The site on this target, an IrrE N-terminal-like domain-containing protein, poses a problem of mixed chemistry. Its helices present aliphatic and aromatic side chains, while a neighbouring strand and loops offer polar groups. A binder has to cover the greasy surface without leaving buried polar atoms short of hydrogen bonds.

Target sequence: MTNTKVRIAGLAYDIKYKSGEEMQGNLGLANFNLQEISINYAATEQTQQVAVLHEVLHIISDSFNLKMTEEQVKFLTHGIIAFKHDNPGNTIL

Starting minibinder, 69 residues: MSREERFAEARRRLESLRTDNEEVNRLIDLVLELLDRYEREYPDDEDDENFIALAIVLAKLVRNGVISF

Modelled complex:
Amino acid sequence: MTNTKVRIAGLAYDIKYKSGEEMQGNLGLANFNLQEISINYAATEQTQQVAVLHEVLHIISDSFNLKMTEEQVKFLTHGIIAFKHDNPGNTIL
Amino acid sequence: MSREERFAEARRRLESLRTDNEEVNRLIDLVLELLDRYEREYPDDEDDENFIALAIVLAKLVRNGVISF
């Protein structure tokens, strides 16, 4: 299940999968100005899914000026990922 | 407003977002659970209002169907 786009509050973000070298070792990066999410394809598929959600939450935080800490984003990311594993038919996120 | 009051109000706001859509309500259940866990696990976090805001915004965006892949 490899996503290449996500819409968040009316804005469309492209999801680009890049090499570990291109990512400089990062798992994910969000560029709000370019509406781009970059994901390290050297990571496992599950780690890539975590990275996508993690960047989506940062985009929401930035878009609504929520000033989330990285720890808060990670806490919510992992909670949602666990939920998705427990509810594989759920399509909401 | 006290921390206890902030979390209680957040829970009330999340409960008010429930619909007849079972998938949305399961996500609201998750967000309520994560809110309770966050309250317990980070008792000294001075940025709890930021977390509460994200939880509510996320629930609203999901409820309104404005996040999609």

All structures and outcomes here are computed predictions, untested by experiment. Each trial alters the parent sequence, meaning the best design up to that point.

## Trial 1: Position 26

What happens when R26A shortens a side chain in the binder's second helix?

The variant comes out far ahead in the prediction and becomes the parent sequence. Binder Arg26 only grazes target Phe83 and Asn90, whereas alanine settles against Phe83. Nearby, binder Glu23 gains contact with target Asn90 and a hydrogen bond to the Thr91 backbone. Removing a long, charged side chain probably lets the helix sit more snugly.

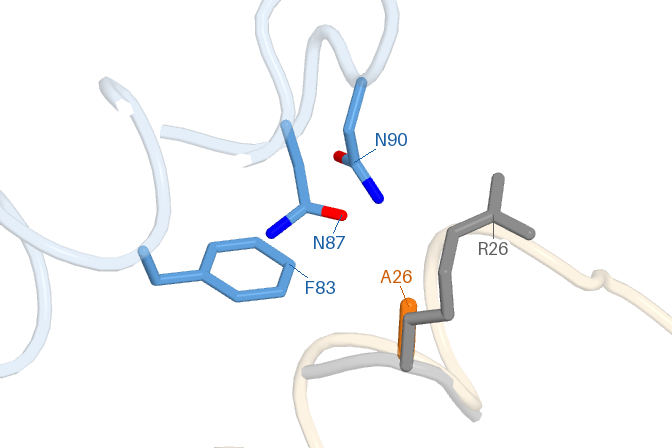
R26A beside target Phe83, Asn87 and Asn90, with the old side chain gray, the new one orange and target residues blue. The close-ups each come from a single predicted structure, whose polar contacts are dashed; the text counts only contacts that most of the models share.

## Trial 2: Positions 30, 47 and 54

How does L30F in the second helix fare with D47H and L54M in the third?

This set comes out behind and is dropped. Binder Phe30 covers the same target residues as leucine, His47 adds target Thr69, and Met54 reaches target Leu57. However, binder Glu23 and Leu27 both lose target Ile92, which may outweigh those gains. No single substitution can be blamed.

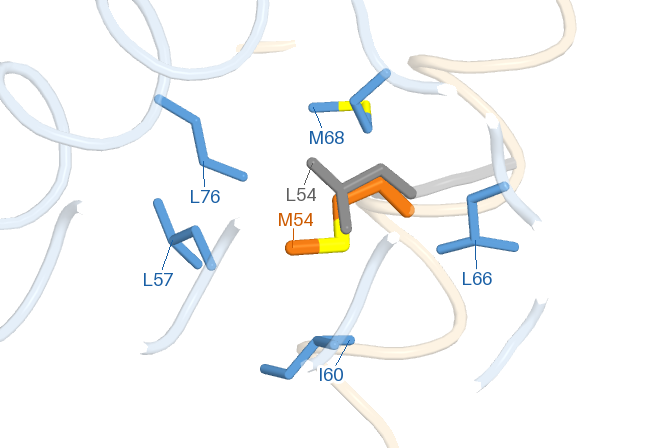
L54M among target Leu57, Ile60, Leu66, Met68 and Leu76.

## Trial 3: Positions 27 and 30

What do L27F and L30F do together?

The prediction puts the pair behind the parent sequence, which stays. On the binder's second helix, position 27 trades target Ile92 for Phe83 and Leu93, while position 30 keeps its partners. Binder Ala26, Leu58 and Val62 lose contacts, suggesting that making room for the rings disturbs packing elsewhere.

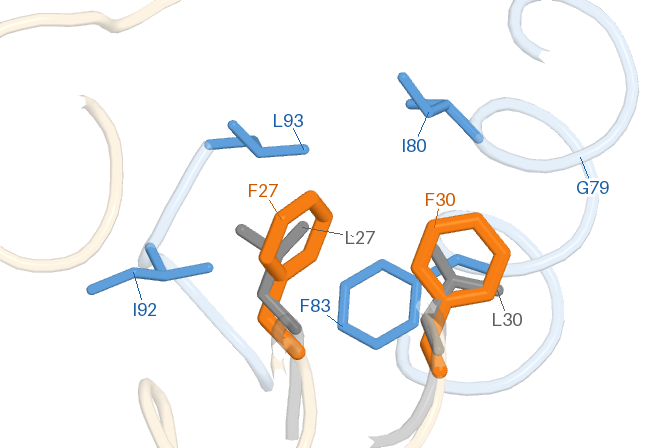
L27F and L30F with target Gly79, Ile80, Phe83, Ile92 and Leu93.

## Trial 4: Positions 27, 30 and 66

What if L27F and L30F are joined by V66E in the binder's tail?

The design comes out ahead, and all three substitutions are carried forward. Binder Phe27 now holds target Ile92 as well as Phe83 and Leu93. Binder Glu66 keeps the backbone hydrogen bond to target Ala9 but gives up valine's packing there.

Only V66E separates this variant from trial 3, so it makes the difference in this background. Glutamate may suit a water-exposed position better, though the contacts do not clearly explain the gain.

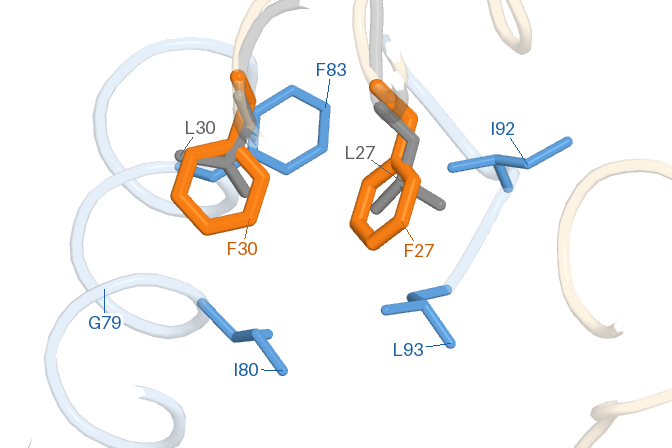
L27F and L30F against target Gly79, Ile80, Phe83, Ile92 and Leu93.

## Trial 5: Positions 30, 47 and 51

Where do the helical substitutions F30Y, D47E and F51Y leave the design?

It comes out about level, and the parent sequence is kept. Binder Tyr30 forms a hydrogen bond to target Asp86 but leaves Gly79 and Ile80. Binder Glu47 retains the backbone bond to target Gln72, and Tyr51 adds target Met68. Meanwhile, binder Glu23 loses its hydrogen bonds to target Thr91, so gains and losses plausibly cancel.

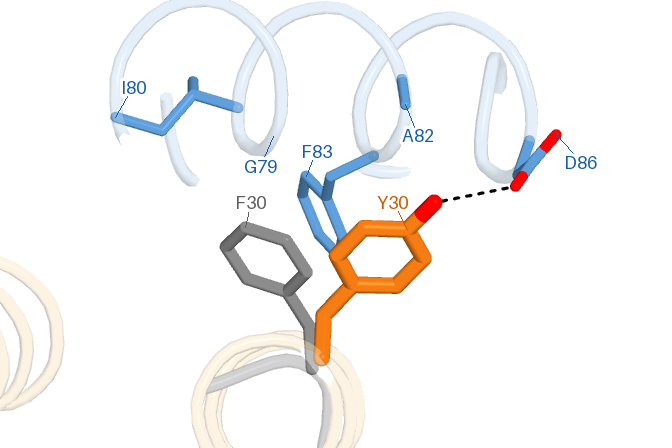
F30Y near target Gly79, Ile80, Ala82, Phe83 and Asp86.

## Trial 6: Positions 37 and 61

What follows from R37I in the second helix and L61F in the third?

Together they fall behind in the prediction and are discarded. Both keep their target partners: Phe75 for binder position 37, and Ala9, Ile60 and Phe64 for position 61. Binder Val57 loses target Phe64, hinting that the larger ring crowds its neighbours, although R37I may also contribute.

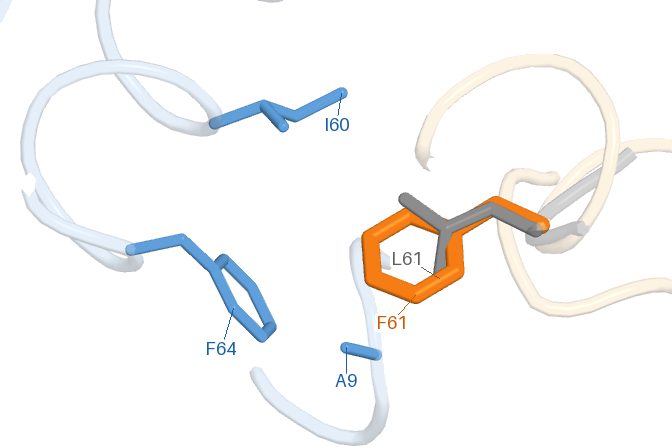
L61F beside target Ala9, Ile60 and Phe64.

## Trial 7: Positions 51, 66 and 67

How does the design respond to F51A in the third helix with E66I and I67Y in the tail?

It lands far behind, and the parent sequence stands. The binder cannot be placed reliably, so only the old contacts offer clues. Alanine removes the ring that lies on target Gln72 and Phe75, while tyrosine brings bulk and a hydroxyl to where binder Ile67 meets target Leu93. Either could be costly, as could replacing binder Glu66.

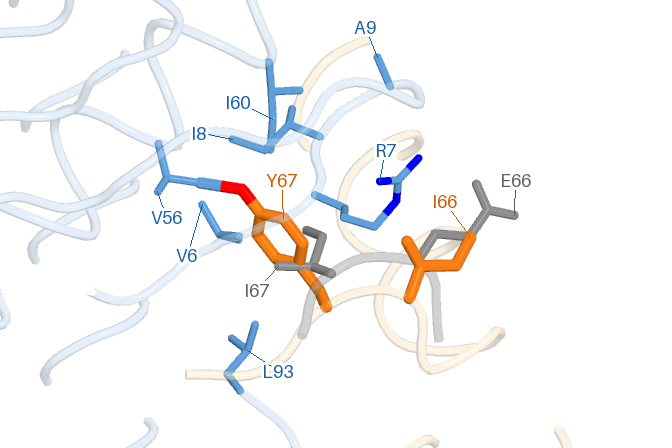
E66I and I67Y with target Val6, Arg7, Ala9, Val56 and Leu93.

## Trial 8: Positions 57, 66 and 67

What is the effect of V57L, E66K and I67F?

The variant comes out far behind and is set aside. In the binder's tail, Lys66 loses the backbone hydrogen bond to target Ala9, although Phe67 reaches target Val56. In the third helix, Leu57 trades target Leu66 for Ile60, and binder Leu61 loses target Ile60 and Phe64. Added bulk, or a positive charge near target Arg7, may shift the tail.

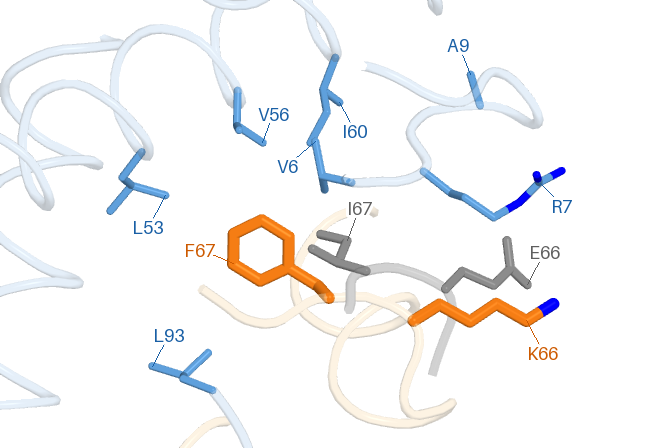
E66K and I67F near target Arg7, Ala9, Val56, Ile60 and Leu93.

## Trial 9: Positions 26 and 50

How do A26W and N50D compare with the parent sequence?

They come out behind, and neither is kept. Binder Trp26 reaches target Asn87 and Asn90. In the third helix, Asp50 still touches target Lys67 but loses the hydrogen bond to its backbone. Aspartate lacks asparagine's donor group, a plausible cause that cannot be separated from the tryptophan's effect.

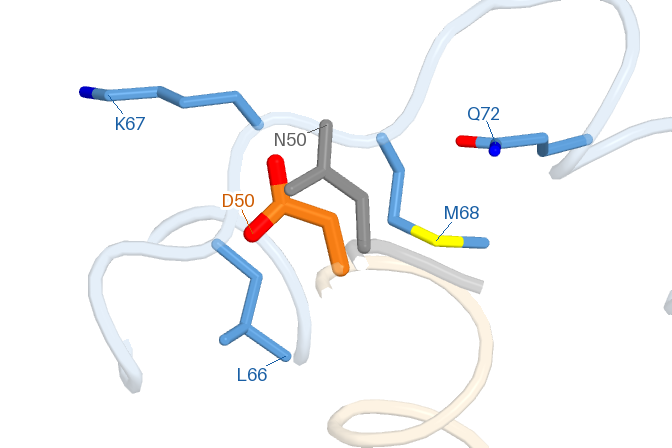
N50D beside target Leu66, Lys67, Met68 and Gln72.

## Trial 10: Positions 26 and 68

What comes of pairing A26V with S68D?

The prediction is roughly a tie, leaving the parent sequence in place. Binder Val26 rests on target Phe83. In the tail, Asp68 keeps its backbone hydrogen bond with target Arg7 and also packs against it. Opposite charges bring no evident benefit here, perhaps because water screens them.

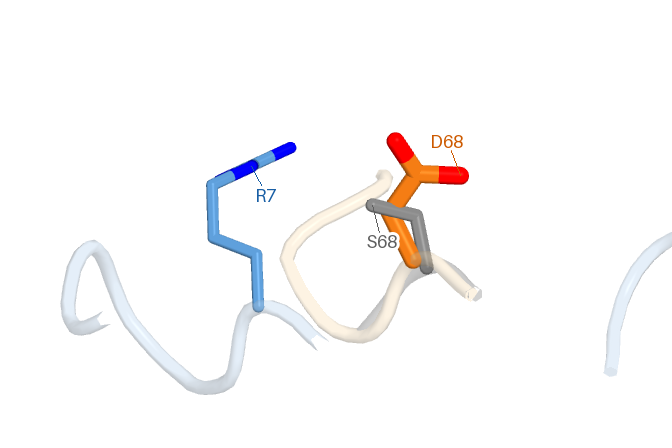
S68D next to target Arg7.

## Trial 11: Positions 26, 27 and 50

Where does a design with A26M, F27M and N50Y land?

It comes out far behind and is not retained. Binder Met26 touches target Asn87, while Met27 keeps only target Ile92, losing the ring's reach to Phe83 and Leu93. Binder Tyr50 forfeits the hydrogen bond to the target's Lys67 backbone. Losses along both helices probably add up.

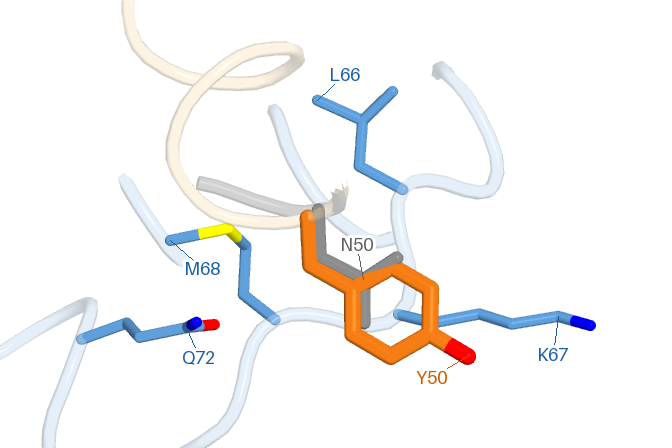
N50Y with target Leu66, Lys67, Met68 and Gln72.

## Trial 12: Positions 38 and 54

What happens with Y38I in the second helix and L54M in the third?

This pair comes out ahead in the prediction and enters the parent sequence. Binder Ile38 stays on target Phe75 but gives up tyrosine's hydrogen bond to Gln72. Binder Met54 adds target Leu57 to leucine's contacts, and binder Phe51 gains target Met68 and Leu76.

Flexible methionine may fill this hydrophobic patch more fully. Yet L54M also appears in the losing set of trial 2, so the credit belongs to the pair.

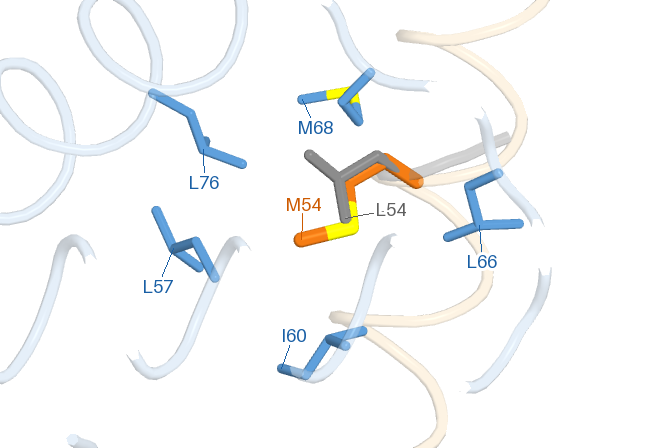
L54M surrounded by target Leu57, Ile60, Leu66, Met68 and Leu76.

## Trial 13: Positions 30, 68 and 69

How does F30Q fare alongside S68D and F69P?

The set finishes far behind, with no dependable binding arrangement, and is dropped. In the parent sequence, Phe30 covers target Gly79, Ile80 and Phe83, and the terminal Phe69 nestles among target Asn3, Val6, Ile15, Val52 and Leu93. Polar glutamine and compact proline are unlikely to replace those rings. S68D, tolerated in trial 10, is a weaker suspect.

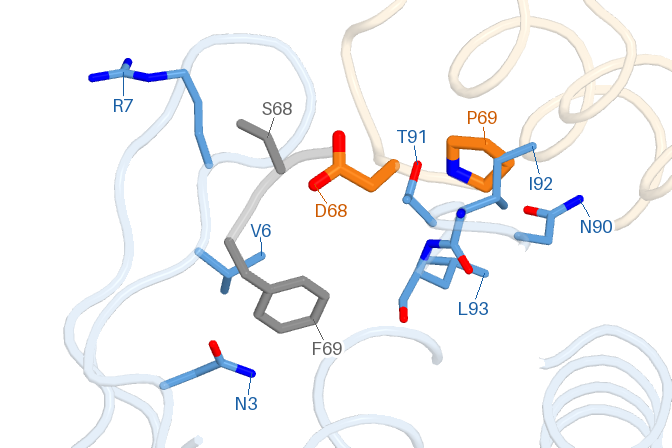
S68D and F69P laid onto the earlier design's pose, near target Asn3, Val6, Arg7 and Leu93.

## Trial 14: Positions 26 and 57

What changes with A26L and V57K?

The variant comes out neither ahead nor behind, so the parent sequence continues. Binder Leu26 touches target Phe83 as alanine does, and binder Lys57 keeps valine's contacts with target Phe64 and Leu66. Lysine's hydrocarbon stem may supply the packing while its charge points toward water.

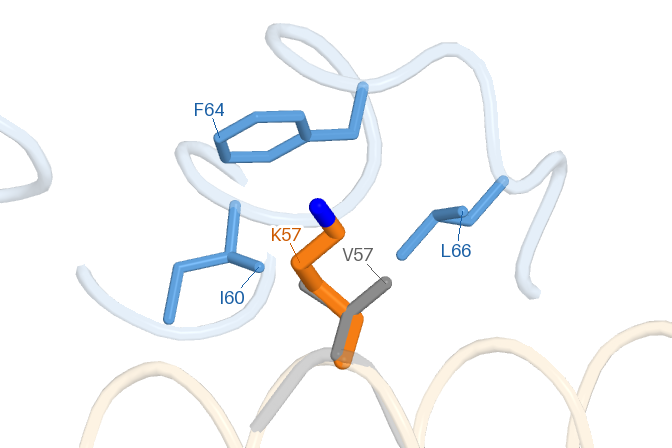
V57K beside target Ile60, Phe64 and Leu66.

## Trial 15: Positions 34, 61 and 69

What results from L34A, L61R and F69Y?

The prediction places this variant far behind, and it is discarded. Its position on the target is too uncertain to read new contacts. The substitutions shorten the binder side chain on target Phe75, put a charge beside target Ile60 and Phe64, and add a hydroxyl in the terminal ring's largely nonpolar surroundings. Each could weaken hydrophobic packing.

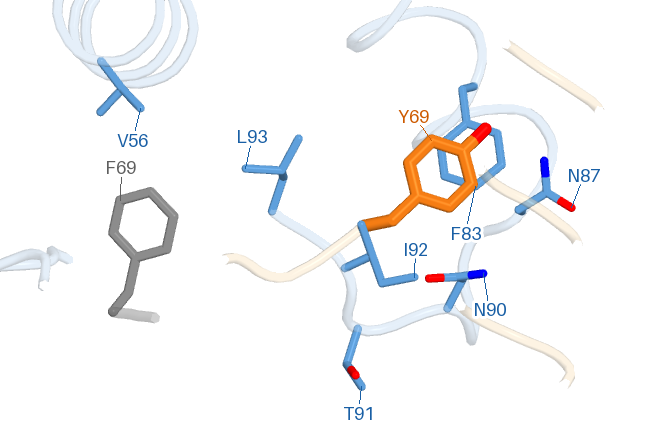
F69Y superimposed on the earlier design's pose, with target Val56, Phe83, Ile92 and Leu93.

## Trial 16: Positions 50 and 61

How does the binder's third helix take N50S and L61R?

The design comes out far behind the parent sequence, which remains. Binder Ser50 bonds to the target backbone at Leu66 instead of Lys67. Binder Arg61 keeps target Phe64 but loses Ala9 and Ile60, and binder Phe69 slips from target Asn3 and Ile15. Both variants containing L61R fare badly, suggesting that charge is unwelcome there, though neither isolates it.

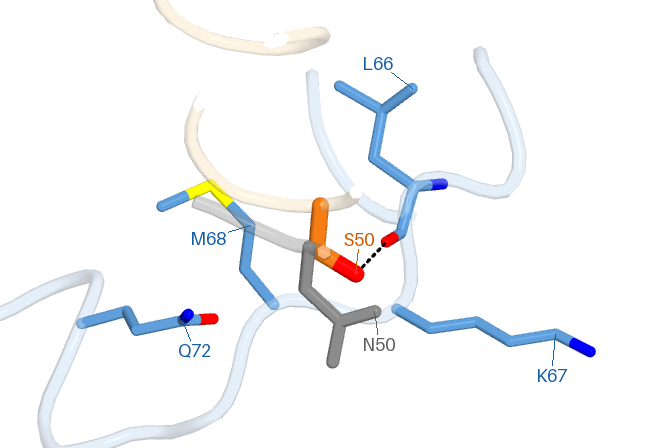
N50S near target Leu66, Lys67, Met68 and Gln72.

## Trial 17: Positions 23 and 58

What do E23M in the second helix and L58N in the third produce?

They leave the design far behind, without a trustworthy modelled complex, and are not kept. Methionine cannot reproduce the side-chain hydrogen bonds from binder Glu23 to target Thr91. Binder Leu58 only brushes target Leu57, Ile60, Leu76 and Ile80, but such oily surroundings probably suit asparagine poorly.

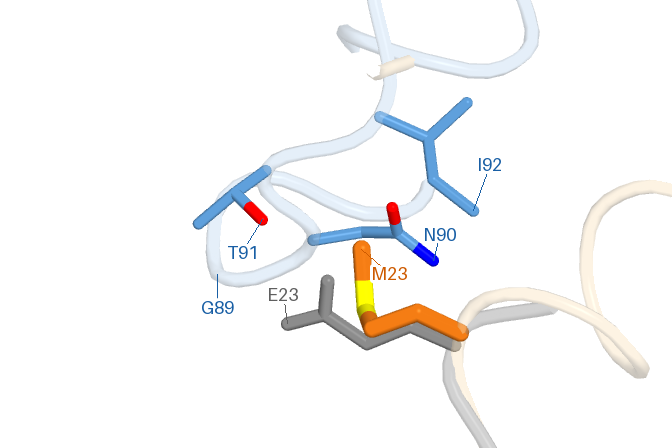
E23M laid onto the earlier design's pose, beside target Gly89, Asn90, Thr91 and Ile92.

## Trial 18: Positions 23, 27 and 51

How does the combination of E23V, F27H and F51S compare?

It comes out far behind, and the parent sequence is unchanged. Binder Val23 touches target Ile92 but makes no hydrogen bonds to that loop, and binder His27 loses target Phe83. Binder Ser51 bonds to target Gln72 while surrendering the ring's packing on Met68, Phe75 and Leu76. The new polar contact apparently cannot repay these losses.

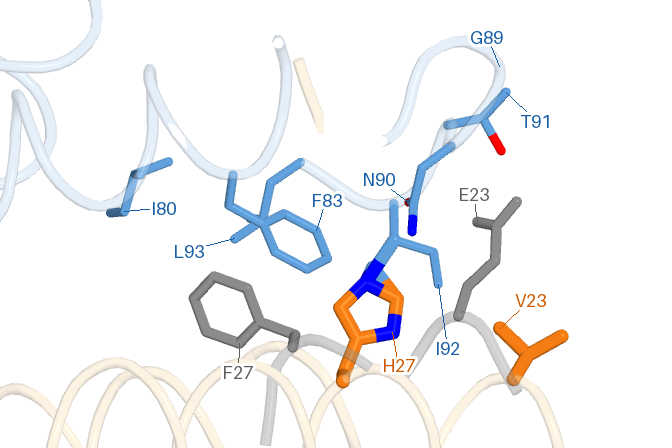
E23V and F27H with target Phe83, Asn90, Thr91, Ile92 and Leu93.

## The resulting design

The best design comes from trial 12 and carries R26A, L27F, L30F, Y38I, L54M and V66E. It comes out far ahead of the start in the prediction, with a confidently modelled interface.

Final sequence: MSREERFAEARRRLESLRTDNEEVNAFIDFVLELLDRIEREYPDDEDDENFIAMAIVLAKLVRNGEISF

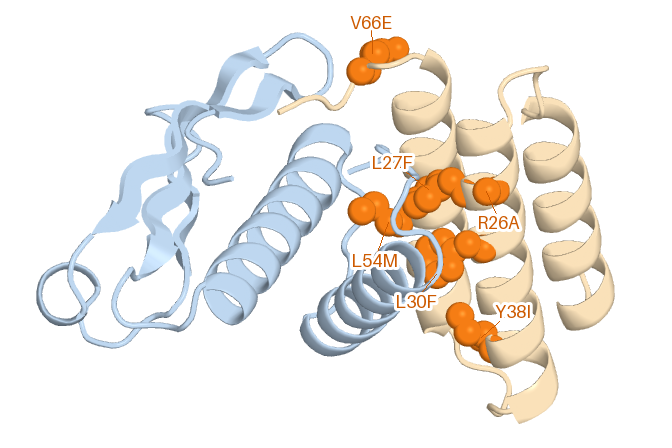
The final complex, with the target pale blue, the binder pale orange and side chains that differ from the start as orange spheres.

The predictions favor a broad hydrophobic face on the binder. Phe27 and Phe30 surround target Phe83, while binder Leu34, Ile38 and Phe51 cover target Phe75. Binder Met54 and Leu61 supply aliphatic packing around target Ile60, and binder Ile67 and Phe69 meet target Leu93.

Around that face, they favor keeping the hydrogen bonds from binder Glu23 to target Thr91, from binder Asn50 to the target's Lys67 backbone, and from the tail's backbone to target Arg7 and Ala9. The clearest individual preferences are alanine over arginine at binder position 26 and, alongside Phe27 and Phe30, glutamate over valine at 66. Binder positions 26, 57 and 68 appear to allow some variety.

The warnings rest on combined substitutions and are less certain. On the binder, the predictions favor avoiding polar side chains at 58 and 61, aromatic bulk at 67, removal of the rings at 51 and 69, and loss of the hydrogen bonds at 23 and 50.